Student: The target is the winged helix-turn-helix protein DUF2582 from Fusobacteriota.

Its sequence is: MKYSFEMIGNNAGIIWKTLADKPKQSIVELEKETKLKRDEILLALGWLIKEDKLTYEKIGRGIKFYLK

The starting minibinder is: SPGMSEETIKKDSKILVEIVEKSKTKEEAFKLILKNKDLSPGLIPSLQEVVQKYDGLTPKEAIIKGLRRQAETFPEFKEGIEKIIKEIEQ

Tutor: Every structure and binding outcome here is computed, and none comes from measurement.

Student: What does the binder substitution T73N do? T73, in helix 4, rests against the target's K50 and E51.

Tutor: The predicted effect is negative, so the starting design remains the current lead. The variant has no reliable placement on the target. Asparagine lacks threonine's methyl group and may fit less well against the carbon stems of those side chains.

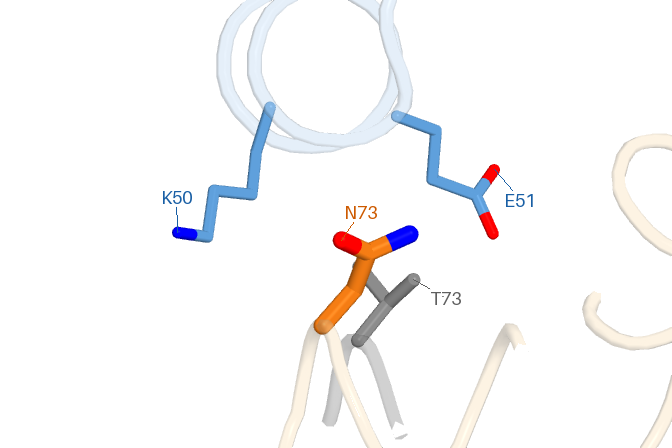
T73N beside target K50 and E51, with the old side chain gray, the new one orange and the target's residues blue. The close-ups each come from a single predicted structure, whose polar contacts are dashed; some don't hold up in repeat predictions, and the text doesn't count them.

Student: What about E49Q with F74W? Binder E49 forms a salt bridge with target K53, and loop residue F74 lies against target W47, K50 and E51.

Tutor: This variant scores above the start and becomes the current lead. Q49 touches K53 and hydrogen-bonds to it. W74 keeps the old contacts, reaches target F5 and hydrogen-bonds to E51, while binder P45 gains contact with target G13. Tryptophan's larger ring and NH donor plausibly suit this partly aromatic, partly charged patch, though the two substitutions cannot be credited separately.

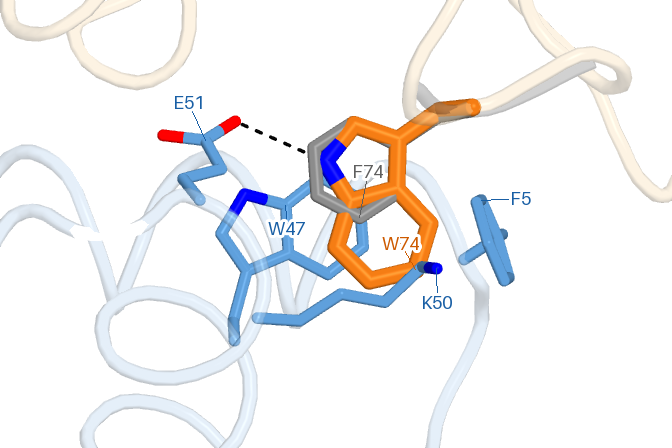
F74W with target F5, W47, K50 and E51.

Student: And P45F with F77M? In binder helix 3, P45 touches target G13, W16, L48 and K53. In helix 5, F77 touches target F5, E6 and W47.

Tutor: Computed binding goes down sharply, and neither is kept. No dependable complex emerges. Phenylalanine may be too bulky for the space proline fills, but this pair alone cannot show which substitution is responsible.

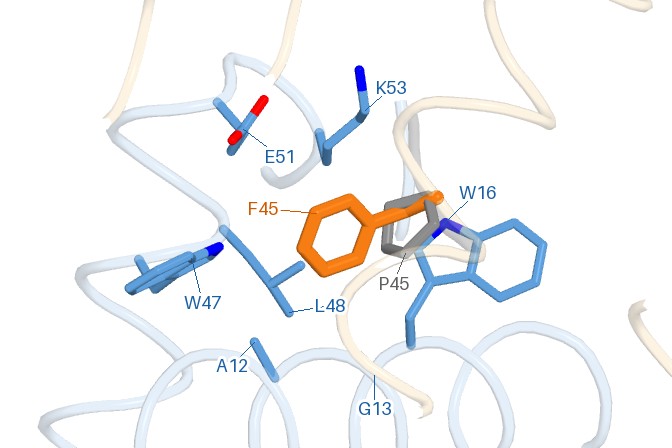
P45F among target A12, G13, W16, W47, L48, E51 and K53.

Student: How does W74Y fare? The binder's tryptophan contacts target F5, W47, K50 and E51, with a hydrogen bond to E51.

Tutor: It scores far below the current lead, and its position on the target becomes uncertain. Tyrosine is also aromatic and can donate a hydrogen bond, so the breadth of tryptophan's ring or the placement of its donor probably matters.

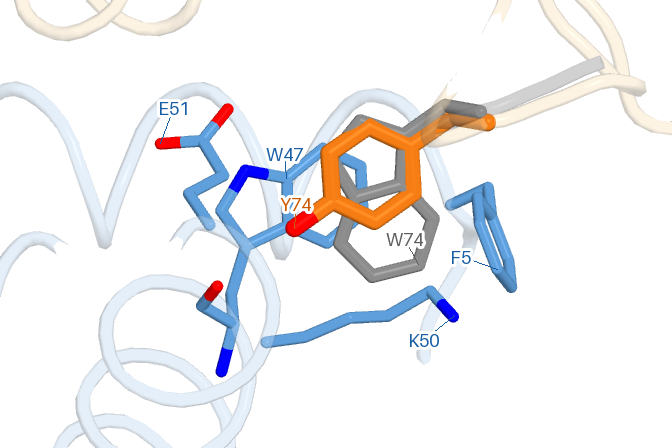
W74Y beside target F5, W47, K50 and E51.

Student: What happens with F77M alone, replacing the ring that meets target F5, E6 and W47?

Tutor: Computed binding goes up greatly, making this the current lead. M77 touches F5 and W47 but no longer E6. Flexible methionine may settle against the two aromatic rings more easily than phenylalanine. This also points to P45F as the likely problem in the earlier pair.

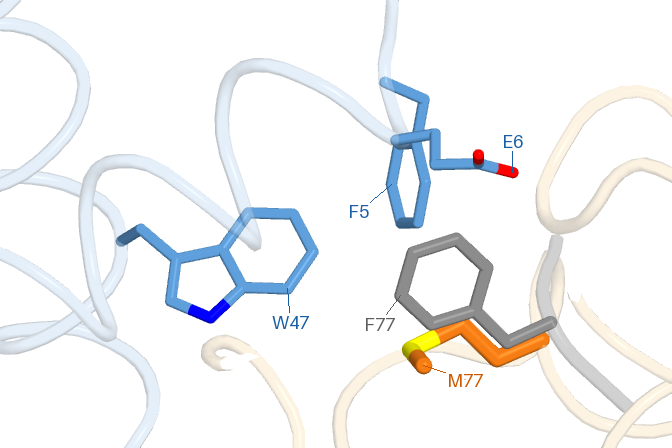
F77M with target F5, E6 and W47.

Student: Binder S5, in a loop, has a backbone hydrogen bond with target E6. What does S5N do?

Tutor: The predicted effect is negative, so serine stays. N5 retains the backbone bond and adds another hydrogen bond to E6, but binder P45 loses contact with target L48. The extra bond may come at the cost of fit elsewhere.

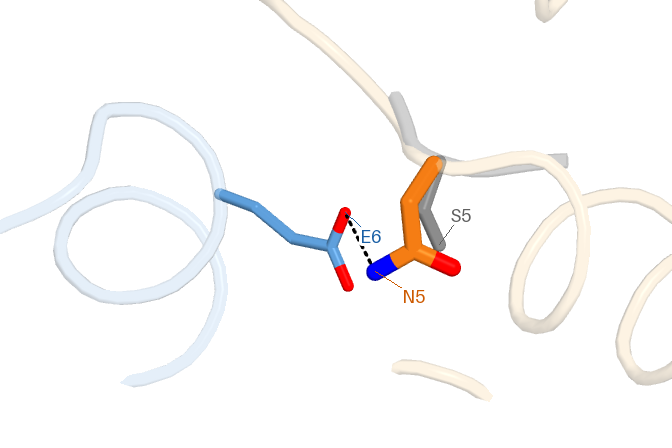
S5N next to target E6.

Student: What about G3Y with T8Y? Binder loop residue G3 only grazes target F5 and E6, while T8, in helix 1, touches E6 and hydrogen-bonds to it.

Tutor: The pair scores below the current lead and is dropped. Y3 rests on F5, and Y8 meets E6 without the hydrogen bond. Binder S5 gains a bond to E6, while P45 loses target L48. The added aromatic surface apparently fails to offset the losses.

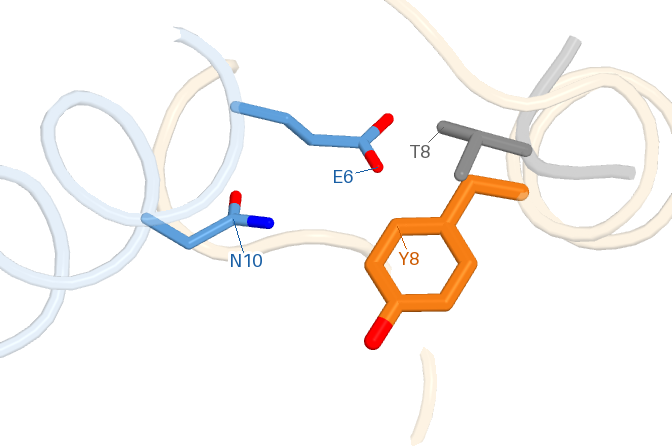
T8Y with target E6 and N10.

Student: And T8R with L34Y? Binder T8 has that bond to target E6, and L34, in helix 2, scarcely reaches target W16 and K17.

Tutor: Computed binding is about level, so the current lead stands. R8 touches E6 without the hydrogen bond. Y34 lies against W16 and K17, with a backbone hydrogen bond to K17 and a hydrogen bond to target D21. Again binder S5 gains a bond to E6 and P45 loses target L48. Gains and losses may cancel.

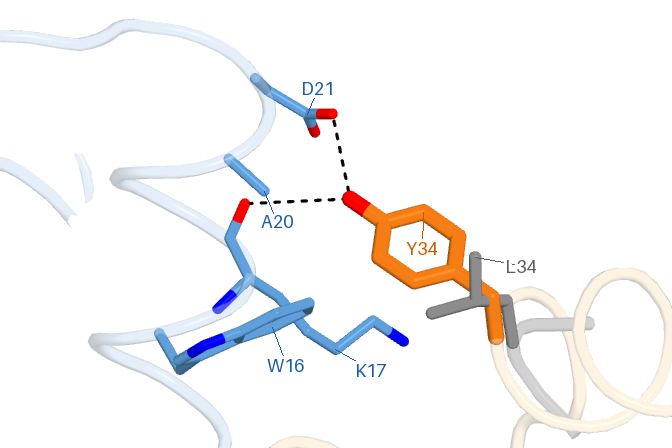
L34Y with target W16, K17, A20 and D21.

Student: What comes of W74F with E76P? Binder W74 spans target F5, W47, K50 and E51, and E76, in helix 5, touches F5.

Tutor: The predicted effect is strongly negative, with no trustworthy arrangement of the complex. Phenylalanine cannot make tryptophan's hydrogen bond to E51, and proline could distort the nearby backbone. Either or both may be responsible.

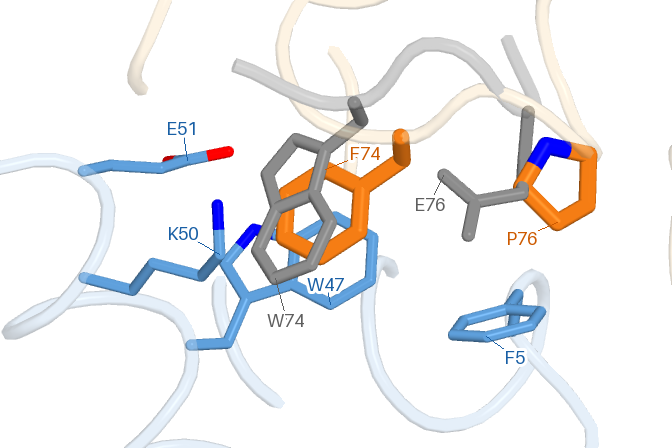
W74F and E76P beside target F5, W47, K50 and E51.

Student: How about S5A with F30W? Binder S5 has its backbone bond with target E6, and F30, in helix 2, just brushes target W16.

Tutor: Computed binding goes down, and the pair is discarded. A5 keeps the backbone bond and W30 leans on W16, but binder M77 loses target W47. That contact may be worth more than the new one, although neither substitution is isolated.

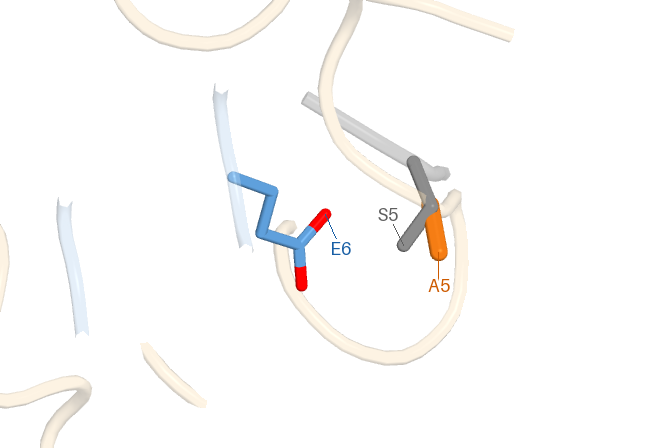
S5A next to target E6.

Student: Binder Q70, in helix 4, hydrogen-bonds to target E51. What does Q70L do?

Tutor: It scores far below the current lead. Leucine hardly reaches E51, and its side chain cannot hydrogen-bond. The likely cost is leaving that carboxylate short of a polar partner at the interface.

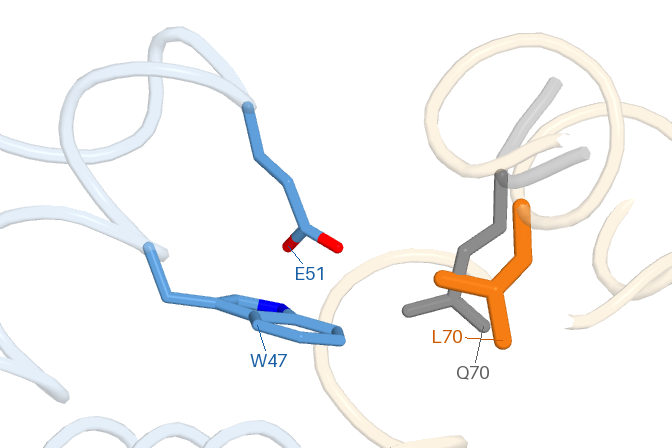
Q70L with target W47 and E51.

Student: And G3E with E76P? Binder G3 lightly skims target F5 and E6, while E76 rests on F5.

Tutor: Computed binding goes down steeply, and the binder cannot be placed with confidence. E76P now appears in two large setbacks, which casts suspicion on proline. It has a companion each time, however, and here E3 might repel target E6.

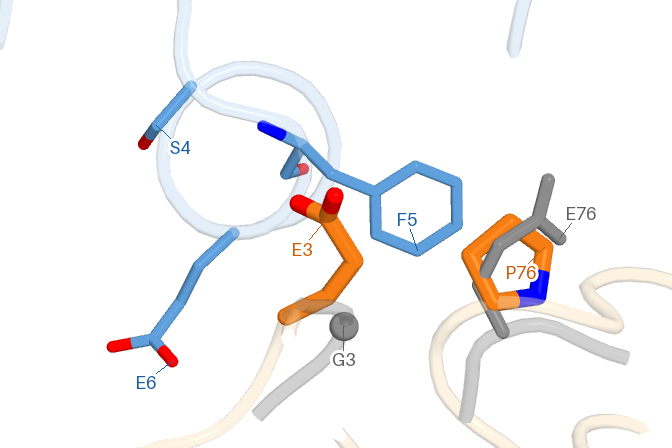
G3E and E76P, laid onto the earlier design's pose, with target S4, F5 and E6.

Student: What about Q49A with M77I? Binder Q49 touches and hydrogen-bonds to target K53, and M77 contacts target F5 and W47.

Tutor: The predicted effect is negative, so both old residues stay. A49 makes little contact with K53, and I77 keeps W47 but loses F5. Alanine is short and nonpolar, and branched isoleucine lacks methionine's reach, so either could explain the decline.

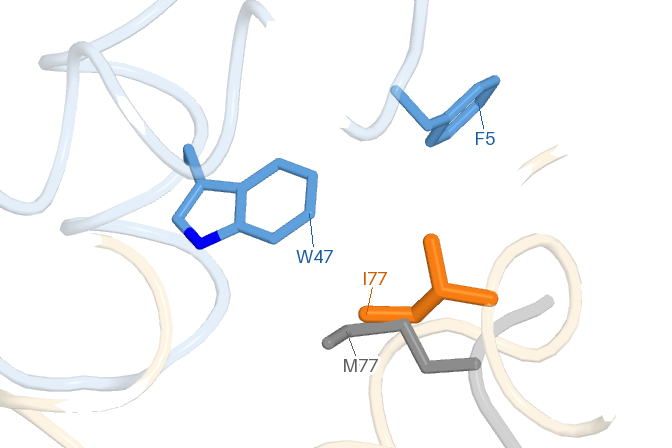
M77I with target F5 and W47.

Student: How do S5H and G42L fare together? Binder S5 has a backbone hydrogen bond with target E6, and G42, in helix 3, has one with target N10.

Tutor: They score far below the current lead, leaving no convincing binding geometry. Position 42 sits close to a target helix, so leucine might push the proteins apart, though histidine may contribute too.

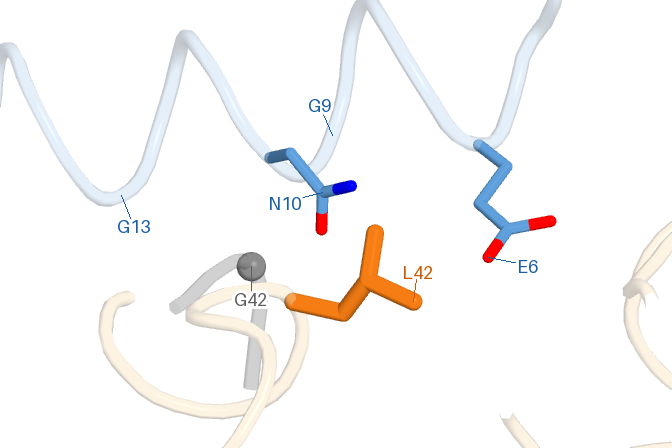
G42L among target E6, G9, N10 and G13.

Student: What does S46A do? In the current lead, this helix 3 serine has only marginal contact with target E51 and K53.

Tutor: Computed binding goes down, so serine stays. A46 only grazes K53, and binder M77 loses target W47. The local contacts explain little, but serine may help position the surrounding interface.

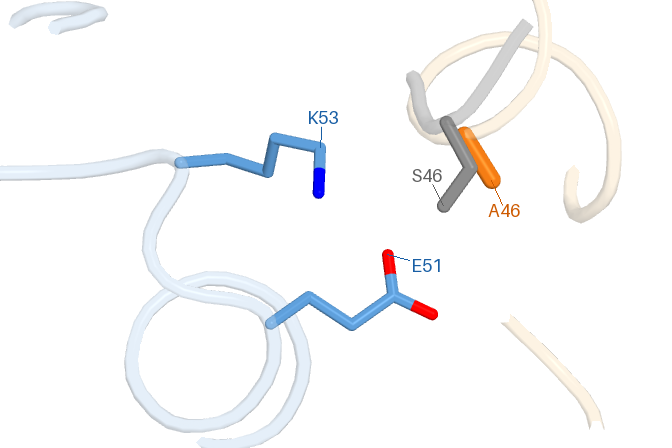
S46A with target E51 and K53.

Student: And G42S with Q49E? Binder G42 has its backbone bond with target N10, and Q49 hydrogen-bonds to target K53.

Tutor: The predicted effect is positive, and this variant becomes the current lead. S42 keeps the backbone bond, adds a hydrogen bond to N10 and nestles against target G9 and N10. E49 restores the salt bridge with K53. A small polar side chain and a complementary charge could each help. Binder P45 loses target L48 here too, so that loss alone need not spoil a variant.

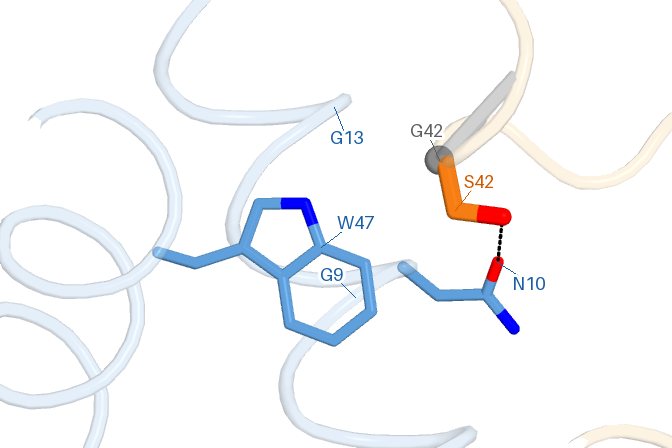
G42S with target G9, N10, G13 and W47.

Student: What happens with E76A, where the binder's glutamate touches target F5?

Tutor: The predicted effect is roughly neutral, and the current lead keeps E76. Alanine still touches F5, suggesting that this contact needs neither charge nor length. Any harm from E76P therefore more likely reflects proline's backbone constraints than the loss of glutamate.

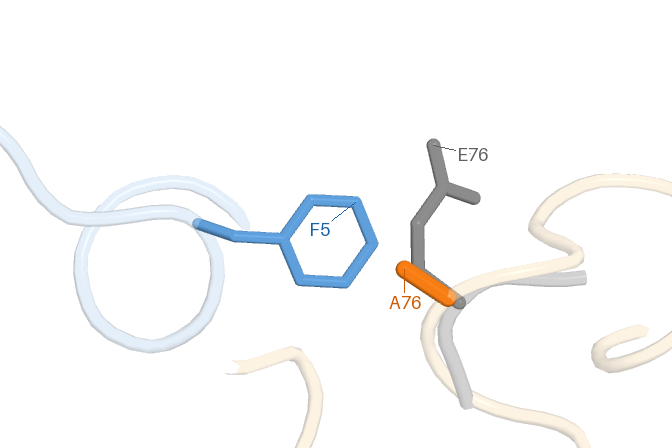
E76A next to target F5.

Student: Which design is best overall?

Tutor: It is the one carrying G42S, F74W and F77M, with position 49 back to its original glutamate. It scores far above the start, and its interface is predicted with confidence.

Its sequence is: SPGMSEETIKKDSKILVEIVEKSKTKEEAFKLILKNKDLSPSLIPSLQEVVQKYDGLTPKEAIIKGLRRQAETWPEMKEGIEKIIKEIEQ

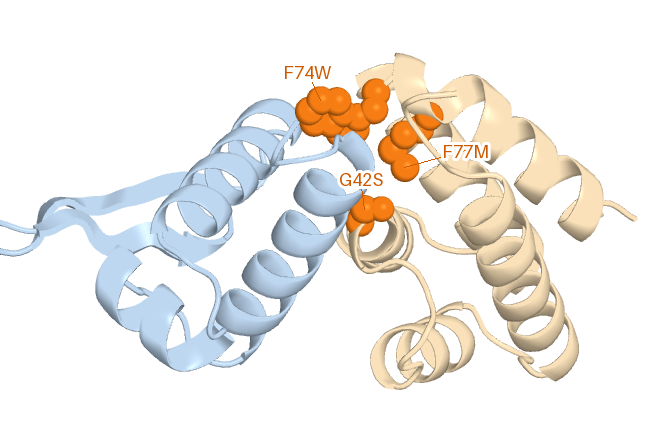
The whole final complex, with the target pale blue, the binder pale orange and the side chains that differ from the start as orange spheres.

Student: What does this target want from a binder?

Tutor: Around target F5, W47, K50 and E51, the predictions favor a flexible methionine at binder position 77 and a tryptophan at 74. They also favor hydrogen-bond donors for E51, supplied by binder W74 and Q70, and threonine over asparagine at 73.

Along binder helix 3, they favor compact residues: serine at 42 facing target N10, proline at 45 against target W16, and serine at 46. Glutamate at 49 pairs with target K53, though its benefit is seen only together with S42. Binder P41, I44 and Q48 add contacts along the target helix running through N10 to K17, but their preferences are untested. Binder S5 and T8 hydrogen-bond to target E6, and position 76 tolerates alanine.

The predictions argue against leucine at 70, tyrosine at 74 and asparagine at 5. Less certainly, because the evidence comes from pairs, they disfavor bulk at 42 or 45, proline at 76 and isoleucine at 77. Variants adding aromatic contacts at 3, 8, 30 or 34 bring no predicted gain, so close fit and matched polar partners appear to count for more than extra surface.